# Antibody mutations against an AP2/ERF domain-containing protein

The target, an AP2/ERF domain-containing protein: MKSRKNLTRFTYETTAFQGWRLSLSRSGTTFTKYFSDKKYGSERKALKAAEAALKELKELVENSRKVNGKLSKTTTNKAKKLLKDV

The starting antibody Fv, numbered sequentially along each chain: VH: QVQLVQSGAEVKKPGSSVKVSCKASGGTDDDILIGWVRQAPGQGLEWVGSVIADEEMINYARKFQGRVTITADKSSNIAYMELTSLRFEDTAVYYCARDDDDDPFTNVNPHGNALTVWGQGTTVTVSS VL: QSALTQPPSASGSPGQSVTISCTGTYNDGGGFDSWSWYQQHAGKVPKLMIFEDKPSGSGVPDRFSGSKSGNTASLTVSGLQAEDEADYYCSSVLQRNELRVFGGGTKLTVL

This is the structural model for those sequences.
């Protein structure tokens, strides 16, 4: 399957990793999480997990109050925890 | 404050293998990328590869594909780099490096794209 | 080649400004991200000076600054001092395959 916005597809053709990379940048902060096909059982299952995490991450960071034009430490920590738990 | 401590110097014969360890202390984020960088005498920095524990993501530079294995264990906070079929050209200082996710300098990039913390280096000498 | 190209040397007199360029010679359609600059004095561990285009943080003098545009990043050292004499490496991550690459390094000499 092809890469799409915020979700990059990787295969063993170019890496030692097969799966999806989630990458979202907001207010100068970038969040990244890898979703391996091995961990989730298939390309499609890894994609669905990545899409669900991306949706939740967007809702969290897009609705947050900014501090000096940047995400607050509280918001950043919540986003990190969200990505750690998937 | 994160610190990275590496295993001691190694002297190896051509054709053998070496396994270098990198123990993180003071850090708690287990989703941080650990990178491996080497520097041969008088040469520049060269990327070897990286891992996110427990092998959630692994990547190797093409030059090392097939000879390198990089692993990381969340429970011990130790990453390993093993290089096999050693050649004289593998003589170098091998560094592990990662982001310090509590460092204000890098707080705008919380997932390990900055190499803010470096191990002390492990000298690997390949000699017959 | 998927390498970053830096000039092998640069120089300036005390108090002057020097800019070191770093240009990606490999583009797989995904570009480069996580641009960074590392300073290394002889026999020492590399030290991160600039991440993306942000000025240096704690422990890095304000006279170090960076910029980025497309496949090119720049490190500028203003108000040169003798202690700035070191090797400087740019680094970036190829978006297509997540591989980090380093430039060949620039030896900065303070005249």
């Amino acid at each position: 399957m092809k890469s799409r916005k915020n979700l990059t597809r990787f295969t063993y053709e170019t890496t030692a990793f097969q799966g999806w990379r989630l990458s979202l940048s907001r207010s100068g902060t970038t969040f990244t999480k890898y979703f391996s096909d091995k961990k989730y059982g298939s390309e499609r299952k890894a994609l669905k997990a990545a899409e669900a995490a991306l949706k939740e991450l967007k809702e969290l960071v897009e609705n947050s109050r900014k501090v000096n034009g940047k995400l607050s430490k509280t918001t950043t920590n919540k986003a990190k925890k969200l990505l750690k738990d998937v | 404050q994160v610190q990275l401590v590496q295993s001691g110097a190694e002297v190896k014969k051509p054709g053998s293998s070496v396994k270098v360890s990198c123990k993180a202390s003071g850090g708690t984020d287990d989703d941080i990328l650990i990178g491996w960088v080497r520097q041969a005498p008088g040469q520049g920095l060269e990327w070897v590869g990286s891992v996110i524990a427990d092998e959630e993501m692994i990547n190797y530079a093409r030059k090392f594909q097939g000879r390198v294995t990089i692993t990381a264990d969340k429970s011990s906070n130790i990453a390993y780099m093993e290089l096999t079929s050693l050649r004289f050209e593998d003589t170098a200082v091998y560094y592990c490096a990662r982001d310090d996710d509590d460092d204000p300098f890098t707080n705008v990039n919380p997932h390990g794209n900055a190499l803010t913390v470096w191990g002390q280096g492990t000298t690997v000498t390949v000699s017959s | 080649q998927s390498a970053l190209t830096q000039p092998p040397s640069a120089s300036g007199s005390p108090g002057q400004s020097v800019t070191i360029s770093c240009t990606g010679t490999y583009n797989d359609g995904g570009g480069f991200d996580s641009w960074s600059w590392y300073q290394q004095h002889a026999g020492k561990v590399p030290k991160l000076m600039i991440f993306e285009d942000k000025p240096s943080g704690s422990g890095v003098p304000d006279r170090f600054s960076g910029s980025k545009s497309g496949n090119t990043a720049s490190l500028t050292v203003s108000g040169l001092q003798a202690e700035d004499e070191a090797d400087y490496y740019c680094s970036s991550v190829l978006q297509r395959n997540e591989l980090r690459v380093f430039g060949g390094g620039t030896k900065l000499t303070v005249l």

All structures and binding effects here are model predictions, and experiments might show otherwise.

## Heavy-chain CDR-H3 and CDR-H2

The first variant combined heavy-chain D101->V in CDR-H3 with light-chain N97->D in CDR-L3. The starting design had no reliable placement on the target, so the old contacts were unknown. Judged against that design, the pair diminished predicted binding. The variant could not be placed either, leaving no structural explanation, and the start remained the running best.

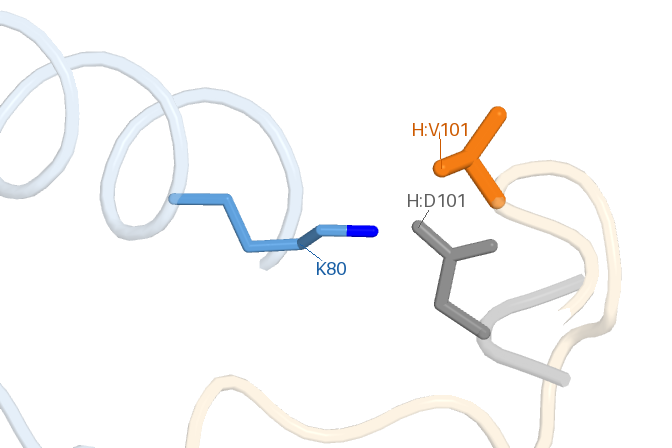
Heavy-chain D101->V is shown with target K80, with the old side chain gray, the new one orange and the target blue. These views use one predicted model apiece and draw its polar contacts as dashes; the text counts only contacts that most of the models share.

The next variant carried heavy-chain M57->F alone, at a CDR-H2 position whose contacts were likewise unknown. With this mutation made, the antibody was predicted to bind better. A credible pose emerged, with F57 against target F17 in a loop and target Y34 in a strand. A rigid, flat ring probably suited these aromatic neighbors better than flexible methionine did. This became the running best.

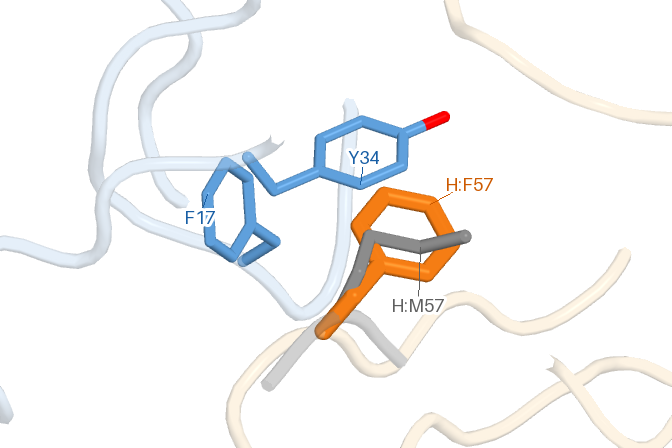
Heavy-chain M57->F is shown with target F17 and Y34.

## CDR-H3 and the light-chain loops

Heavy-chain H111->Y in CDR-H3 came with light-chain D33->Y in CDR-L1. The histidine grazed target Y34, while the aspartate had no lasting contact. Following these mutations, the complex was predicted to be less stable. Its pose became uncertain, so neither tyrosine could be singled out as the cause, and the variant was dropped.

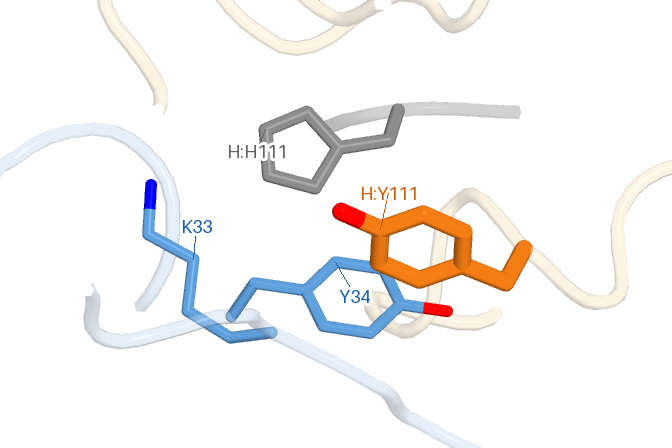
Heavy-chain H111->Y is laid onto the earlier design's pose, beside target K33 and Y34.

Heavy-chain H111->Y was then paired with light-chain E98->D in CDR-L3. While the histidine only brushed target Y34, the glutamate lay against target F10 and R21, forming a salt bridge with R21 and a hydrogen bond to Y34. Against the running best, predicted binding came out better. Heavy-chain Y111 rested on target T32 and Y34, and light-chain D98 kept all the glutamate's interactions with a side chain one carbon shorter. The larger ring may have covered the strand better, and the shorter acid may have lost less freedom on binding. Both were kept, though the two opposite results with Y111 showed how much an accompanying mutation could matter.

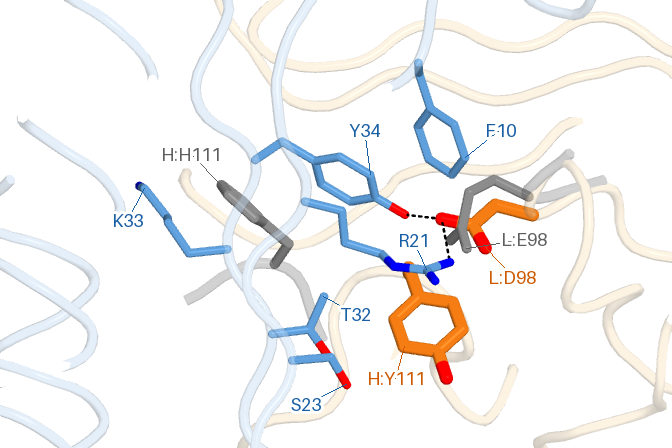
Light-chain E98->D and heavy-chain H111->Y are shown with target F10, R21, S23, T32, K33 and Y34.

Light-chain Q95->D and D98->Y changed CDR-L3 together. The glutamine lightly touched target R21, whereas the aspartate engaged target F10, R21 and Y34. The resulting complex was predicted to be far looser than with the running best. No dependable pose remained. Tyrosine could not form the salt bridge, and a new acid three positions away apparently did not compensate, although either mutation could have done harm. Neither was kept.

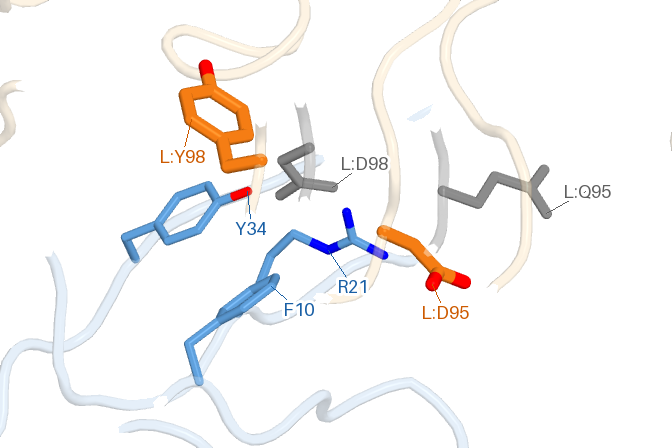
Light-chain D98->Y and Q95->D are shown with target F10, R21 and Y34.

## Around the target's K33 strand and K80 helix

Heavy-chain E55->D in CDR-H2 accompanied light-chain N97->T. The glutamate had no consistent partner, and the asparagine skimmed target F10, T14 and T15. Judged against the running best, the pair improved predicted binding and was carried forward. Light-chain T97 kept the same faint contacts, but heavy-chain D55 settled against target K33 and Y34, with a salt bridge to the lysine and a hydrogen bond to the tyrosine's backbone.

The pose also shifted. The backbone of heavy-chain D54 gained a hydrogen bond to target K39, and heavy-chain E56 traded its salt bridge with target K33 for packing against K39. Heavy-chain I58 and N59 lost their close fit with target A16 and T15, respectively. The shorter acid plausibly let CDR-H2 sit more snugly against the strand, though its effect was not isolated.

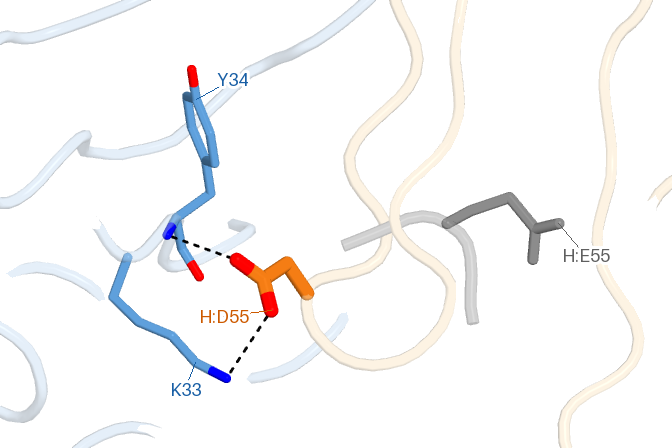
Heavy-chain E55->D is shown with target K33 and Y34, with the old binder laid onto the new pose.

Heavy-chain D101->W was tried with light-chain R96->I in CDR-L3. The aspartate just reached target K80 in a helix, and the arginine just reached target F10. With these mutations made, the antibody was expected to bind worse. Heavy-chain W101 packed against target K80, while light-chain I96 still only grazed target F10. The added packing may not have repaid the loss of an acid near lysine or the cost of two hydrophobic groups at the interface edge. The running best stood.

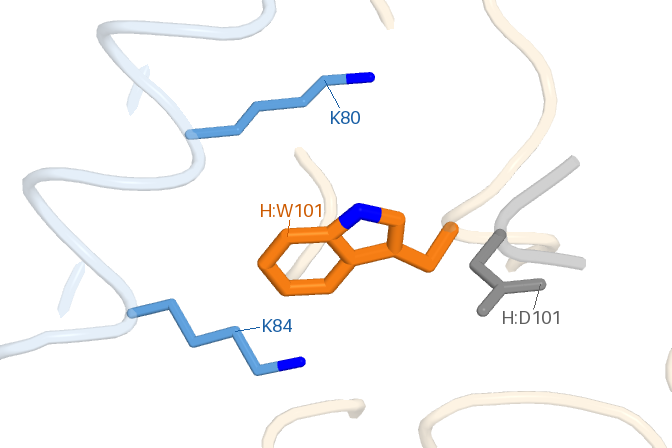
Heavy-chain D101->W is shown with target K80 and K84.

Another variant joined heavy-chain N59->R in CDR-H2 with heavy-chain Y111->L. The asparagine brushed target T15 and A16, and the tyrosine now lay on target T32 and K33. Following these mutations, the modelled complex was far less stable. It could not be positioned with confidence. Losing the ring on the strand or adding a long cation near a lysine-rich surface might have been responsible, and both mutations were discarded.

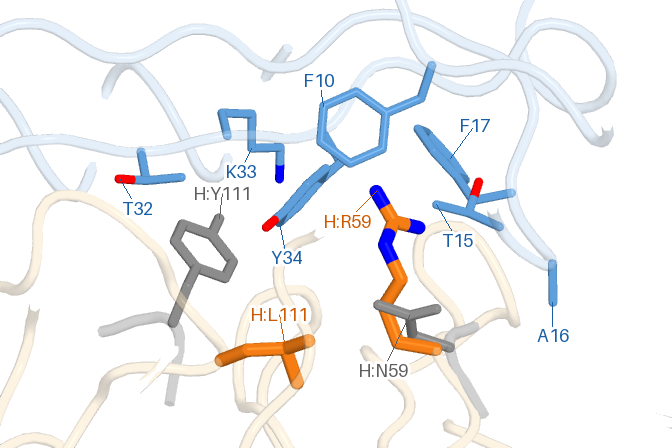
Heavy-chain Y111->L and N59->R are laid onto the earlier design's pose, with target residues including T15, A16, T32 and K33.

## CDR-L3 and CDR-H2 around target Y34

Light-chain D98->N was tested alone. The aspartate packed against target F10, R21 and Y34, with its salt bridge to R21 and hydrogen bond to Y34. Against the running best, computed binding came out far worse. The pose was no longer reliable, and D98 stayed. Asparagine has nearly the same size and can still form hydrogen bonds, so the negative charge facing target R21 was probably the key loss.

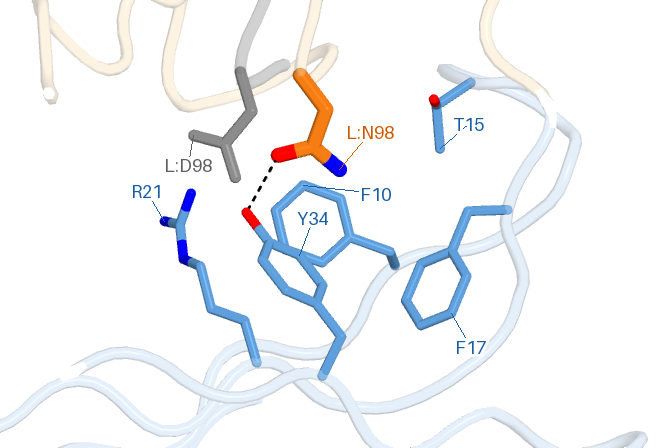
Light-chain D98->N is shown with target F10, T15, F17, R21 and Y34.

Heavy-chain D55->Y came with heavy-chain V108->H in CDR-H3. The aspartate held target K33 and the Y34 backbone, while the valine made slight contact with target T29 and T30. The complex bearing this pair was predicted to be far looser than with the running best. No trustworthy pose was found, and neither mutation was retained. Replacing a compact, salt-bridging acid with a bulky neutral ring was a plausible cause, but the histidine could also have contributed.

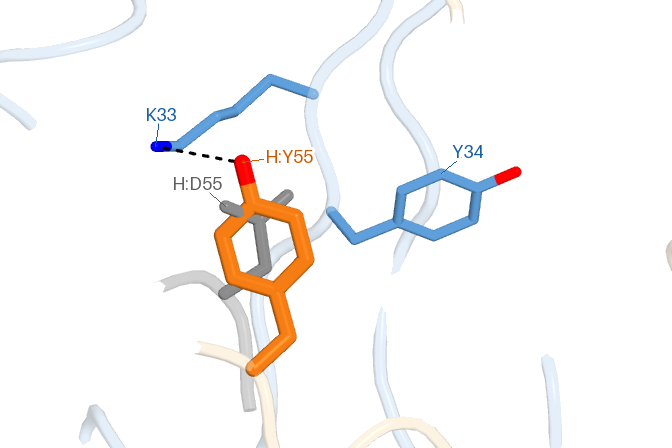
Heavy-chain D55->Y is shown with target K33 and Y34.

Heavy-chain F57->M and I58->M altered adjacent CDR-H2 positions. The phenylalanine sat against target F17 and Y34, and the isoleucine skimmed target A16 and F17. Judged against the running best, the pair greatly diminished predicted binding and was dropped. Heavy-chain M57 nevertheless packed against target F10, F17 and Y34, and M58 kept the isoleucine's faint contacts. The pose shifted, bringing heavy-chain N109 onto target T32 and heavy-chain Y111 onto target Y34. These added contacts did not explain the loss, but a preference for a ring at position 57 would fit both this result and the earlier single mutation.

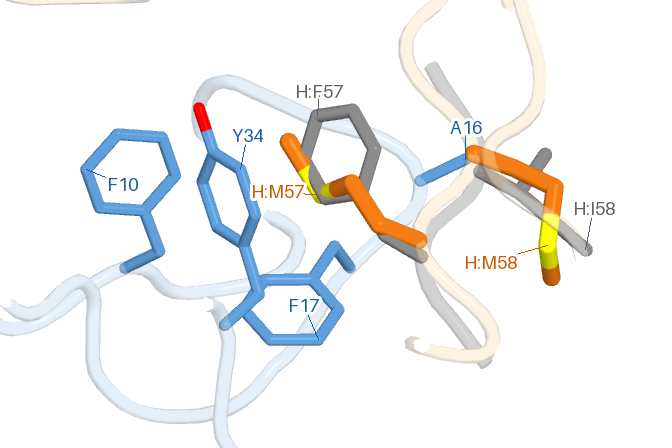
Heavy-chain F57->M and I58->M are shown with target F10, A16, F17 and Y34.

Light-chain D98->E, on its own, lengthened the acid that packed against target F10, R21 and Y34. With this mutation made, the antibody was predicted to bind far worse. Glutamate preserved the salt bridge and hydrogen bond but no longer packed against target Y34, which heavy-chain Y111 now did. Charge alone therefore seemed insufficient: the site probably also favored aspartate's shorter reach and lower flexibility. Light-chain D98 was retained.

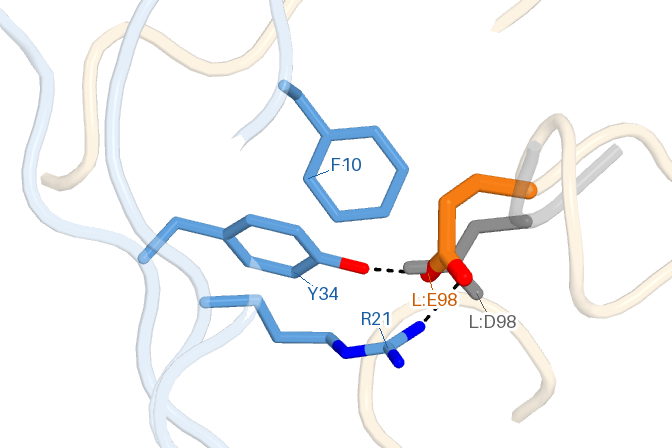
Light-chain D98->E is shown with target F10, R21 and Y34.

## CDR-H3 along the strand

Heavy-chain V108->S was combined with heavy-chain Y111->F. The valine grazed target T29 and T30, and the tyrosine rested on target T32 and K33. Following these mutations, the modelled complex was about equally stable. Serine lightly touched target T29, T30 and F31, while phenylalanine kept the packing on T32 only. Unless opposing effects cancelled, neither the tyrosine hydroxyl nor the valine's hydrophobicity seemed important. The running best was unchanged.

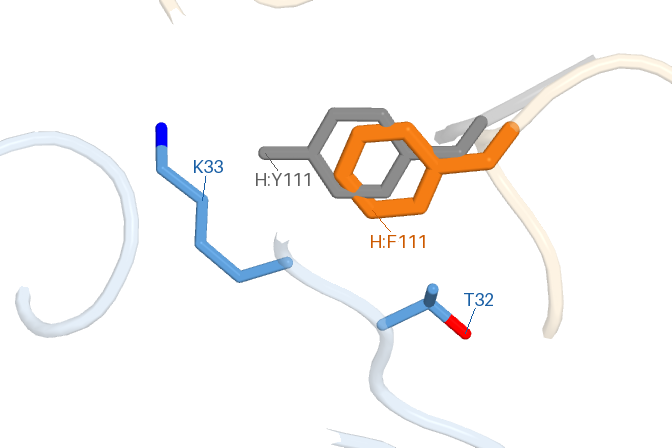
Heavy-chain Y111->F is shown with target T32 and K33.

## The interface rim and CDR-L3

Heavy-chain D29->T in CDR-H1 was paired with light-chain D98->E. The heavy-chain aspartate just reached target K84, and the light-chain one engaged target F10, R21 and Y34. Against the running best, predicted binding came out worse, and the pair was set aside. Heavy-chain T29 had no persistent contact, and light-chain E98 again kept its polar bonds without packing against target Y34. Heavy-chain N59 gained a hydrogen bond to the target A16 backbone, while the light-chain Q95 backbone lost one to target R21. The longer acid was again the likely burden, though the contacts did not establish why this loss was milder.

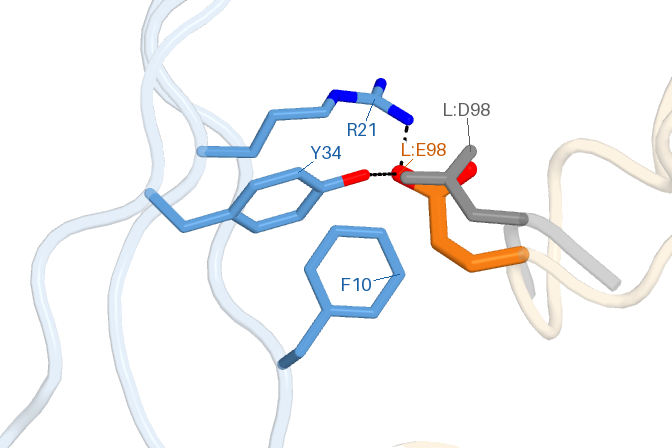
Light-chain D98->E is shown with target F10, R21 and Y34.

Heavy-chain I32->K in CDR-H1 accompanied light-chain F32->Y in CDR-L1. Neither old residue touched the target consistently. The complex bearing these mutations was predicted to be tighter than with the running best, and both were kept. The new residues made no lasting contact either, so the interface offered no explanation. An indirect effect on loop shape or overall charge was possible.

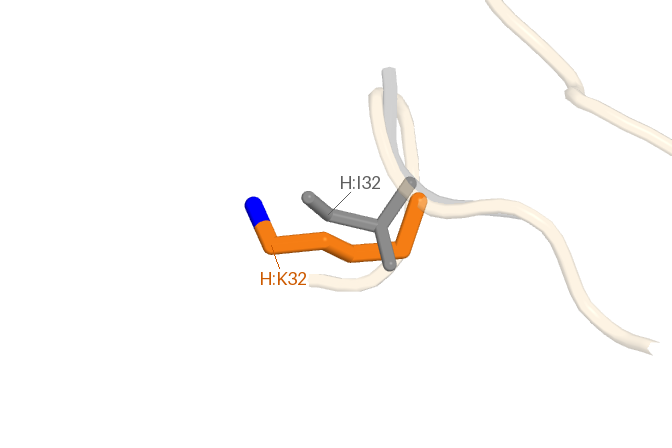
Heavy-chain I32->K is shown, with no target residue close enough to be drawn.

Heavy-chain I58->L came with light-chain Q95->G. The isoleucine brushed target A16 and F17, and the glutamine's backbone formed a hydrogen bond to target R21. Judged against the running best, the pair improved predicted binding and was adopted. Leucine and glycine made the same contacts as their predecessors, leaving the gain unexplained. Glycine may have eased the backbone geometry near target R21, or leucine's different branching may have suited CDR-H2.

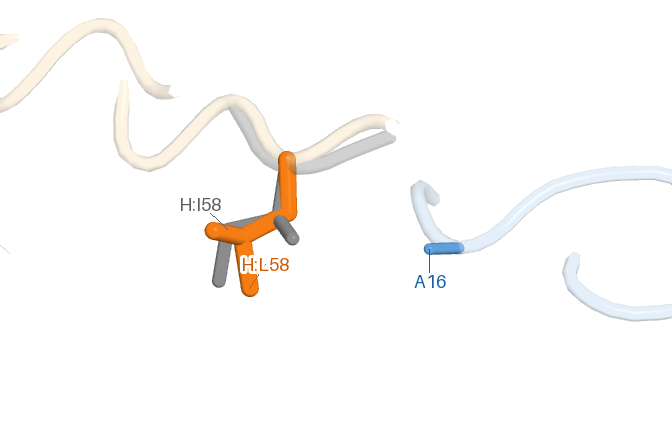
Heavy-chain I58->L is shown with target A16.

## The whole interface

That last variant was the overall best, with a confidently modelled interface and far better predicted binding than the start. It carried heavy-chain I32->K, E55->D, M57->F, I58->L and H111->Y, together with light-chain F32->Y, Q95->G, N97->T and E98->D.

Its sequence: VH: QVQLVQSGAEVKKPGSSVKVSCKASGGTDDDKLIGWVRQAPGQGLEWVGSVIADDEFLNYARKFQGRVTITADKSSNIAYMELTSLRFEDTAVYYCARDDDDDPFTNVNPYGNALTVWGQGTTVTVSS VL: QSALTQPPSASGSPGQSVTISCTGTYNDGGGYDSWSWYQQHAGKVPKLMIFEDKPSGSGVPDRFSGSKSGNTASLTVSGLQAEDEADYYCSSVLGRTDLRVFGGGTKLTVL

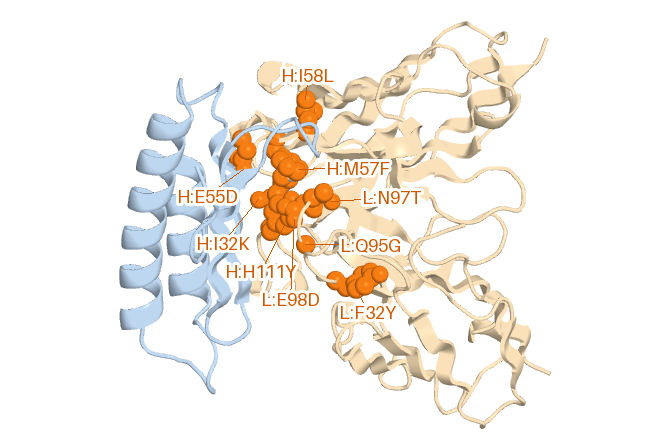
The final complex is shown with the target pale blue, the binder pale orange and the side chains that differ from the start as orange spheres.

The predictions favored short acids and aromatic rings gathered around target Y34. The clearest preferences were aspartate at light-chain 98, paired with target R21, and phenylalanine at heavy-chain 57, against target F17 and Y34. Paired mutations also supported aspartate at heavy-chain 55, facing target K33, and either tyrosine or phenylalanine at heavy-chain 111, over target T32.

Around this center, heavy-chain D31 formed a salt bridge with target K84, heavy-chain N107 a hydrogen bond to target K80, and heavy-chain P110 packed against target T30 and F31. Backbone hydrogen bonds linked heavy-chain D54 to target K39, heavy-chain V108 to target T30, and light-chain G95 to target R21.

The predictions disfavored neutralizing or lengthening light-chain D98. Variants that put a bulky ring at heavy-chain 55, removed the ring at heavy-chain 57 or 111, or made heavy-chain 101 hydrophobic also lost predicted binding, though each carried a second mutation. Overall, they favored matching charge, length and shape to each site over simply adding contacts.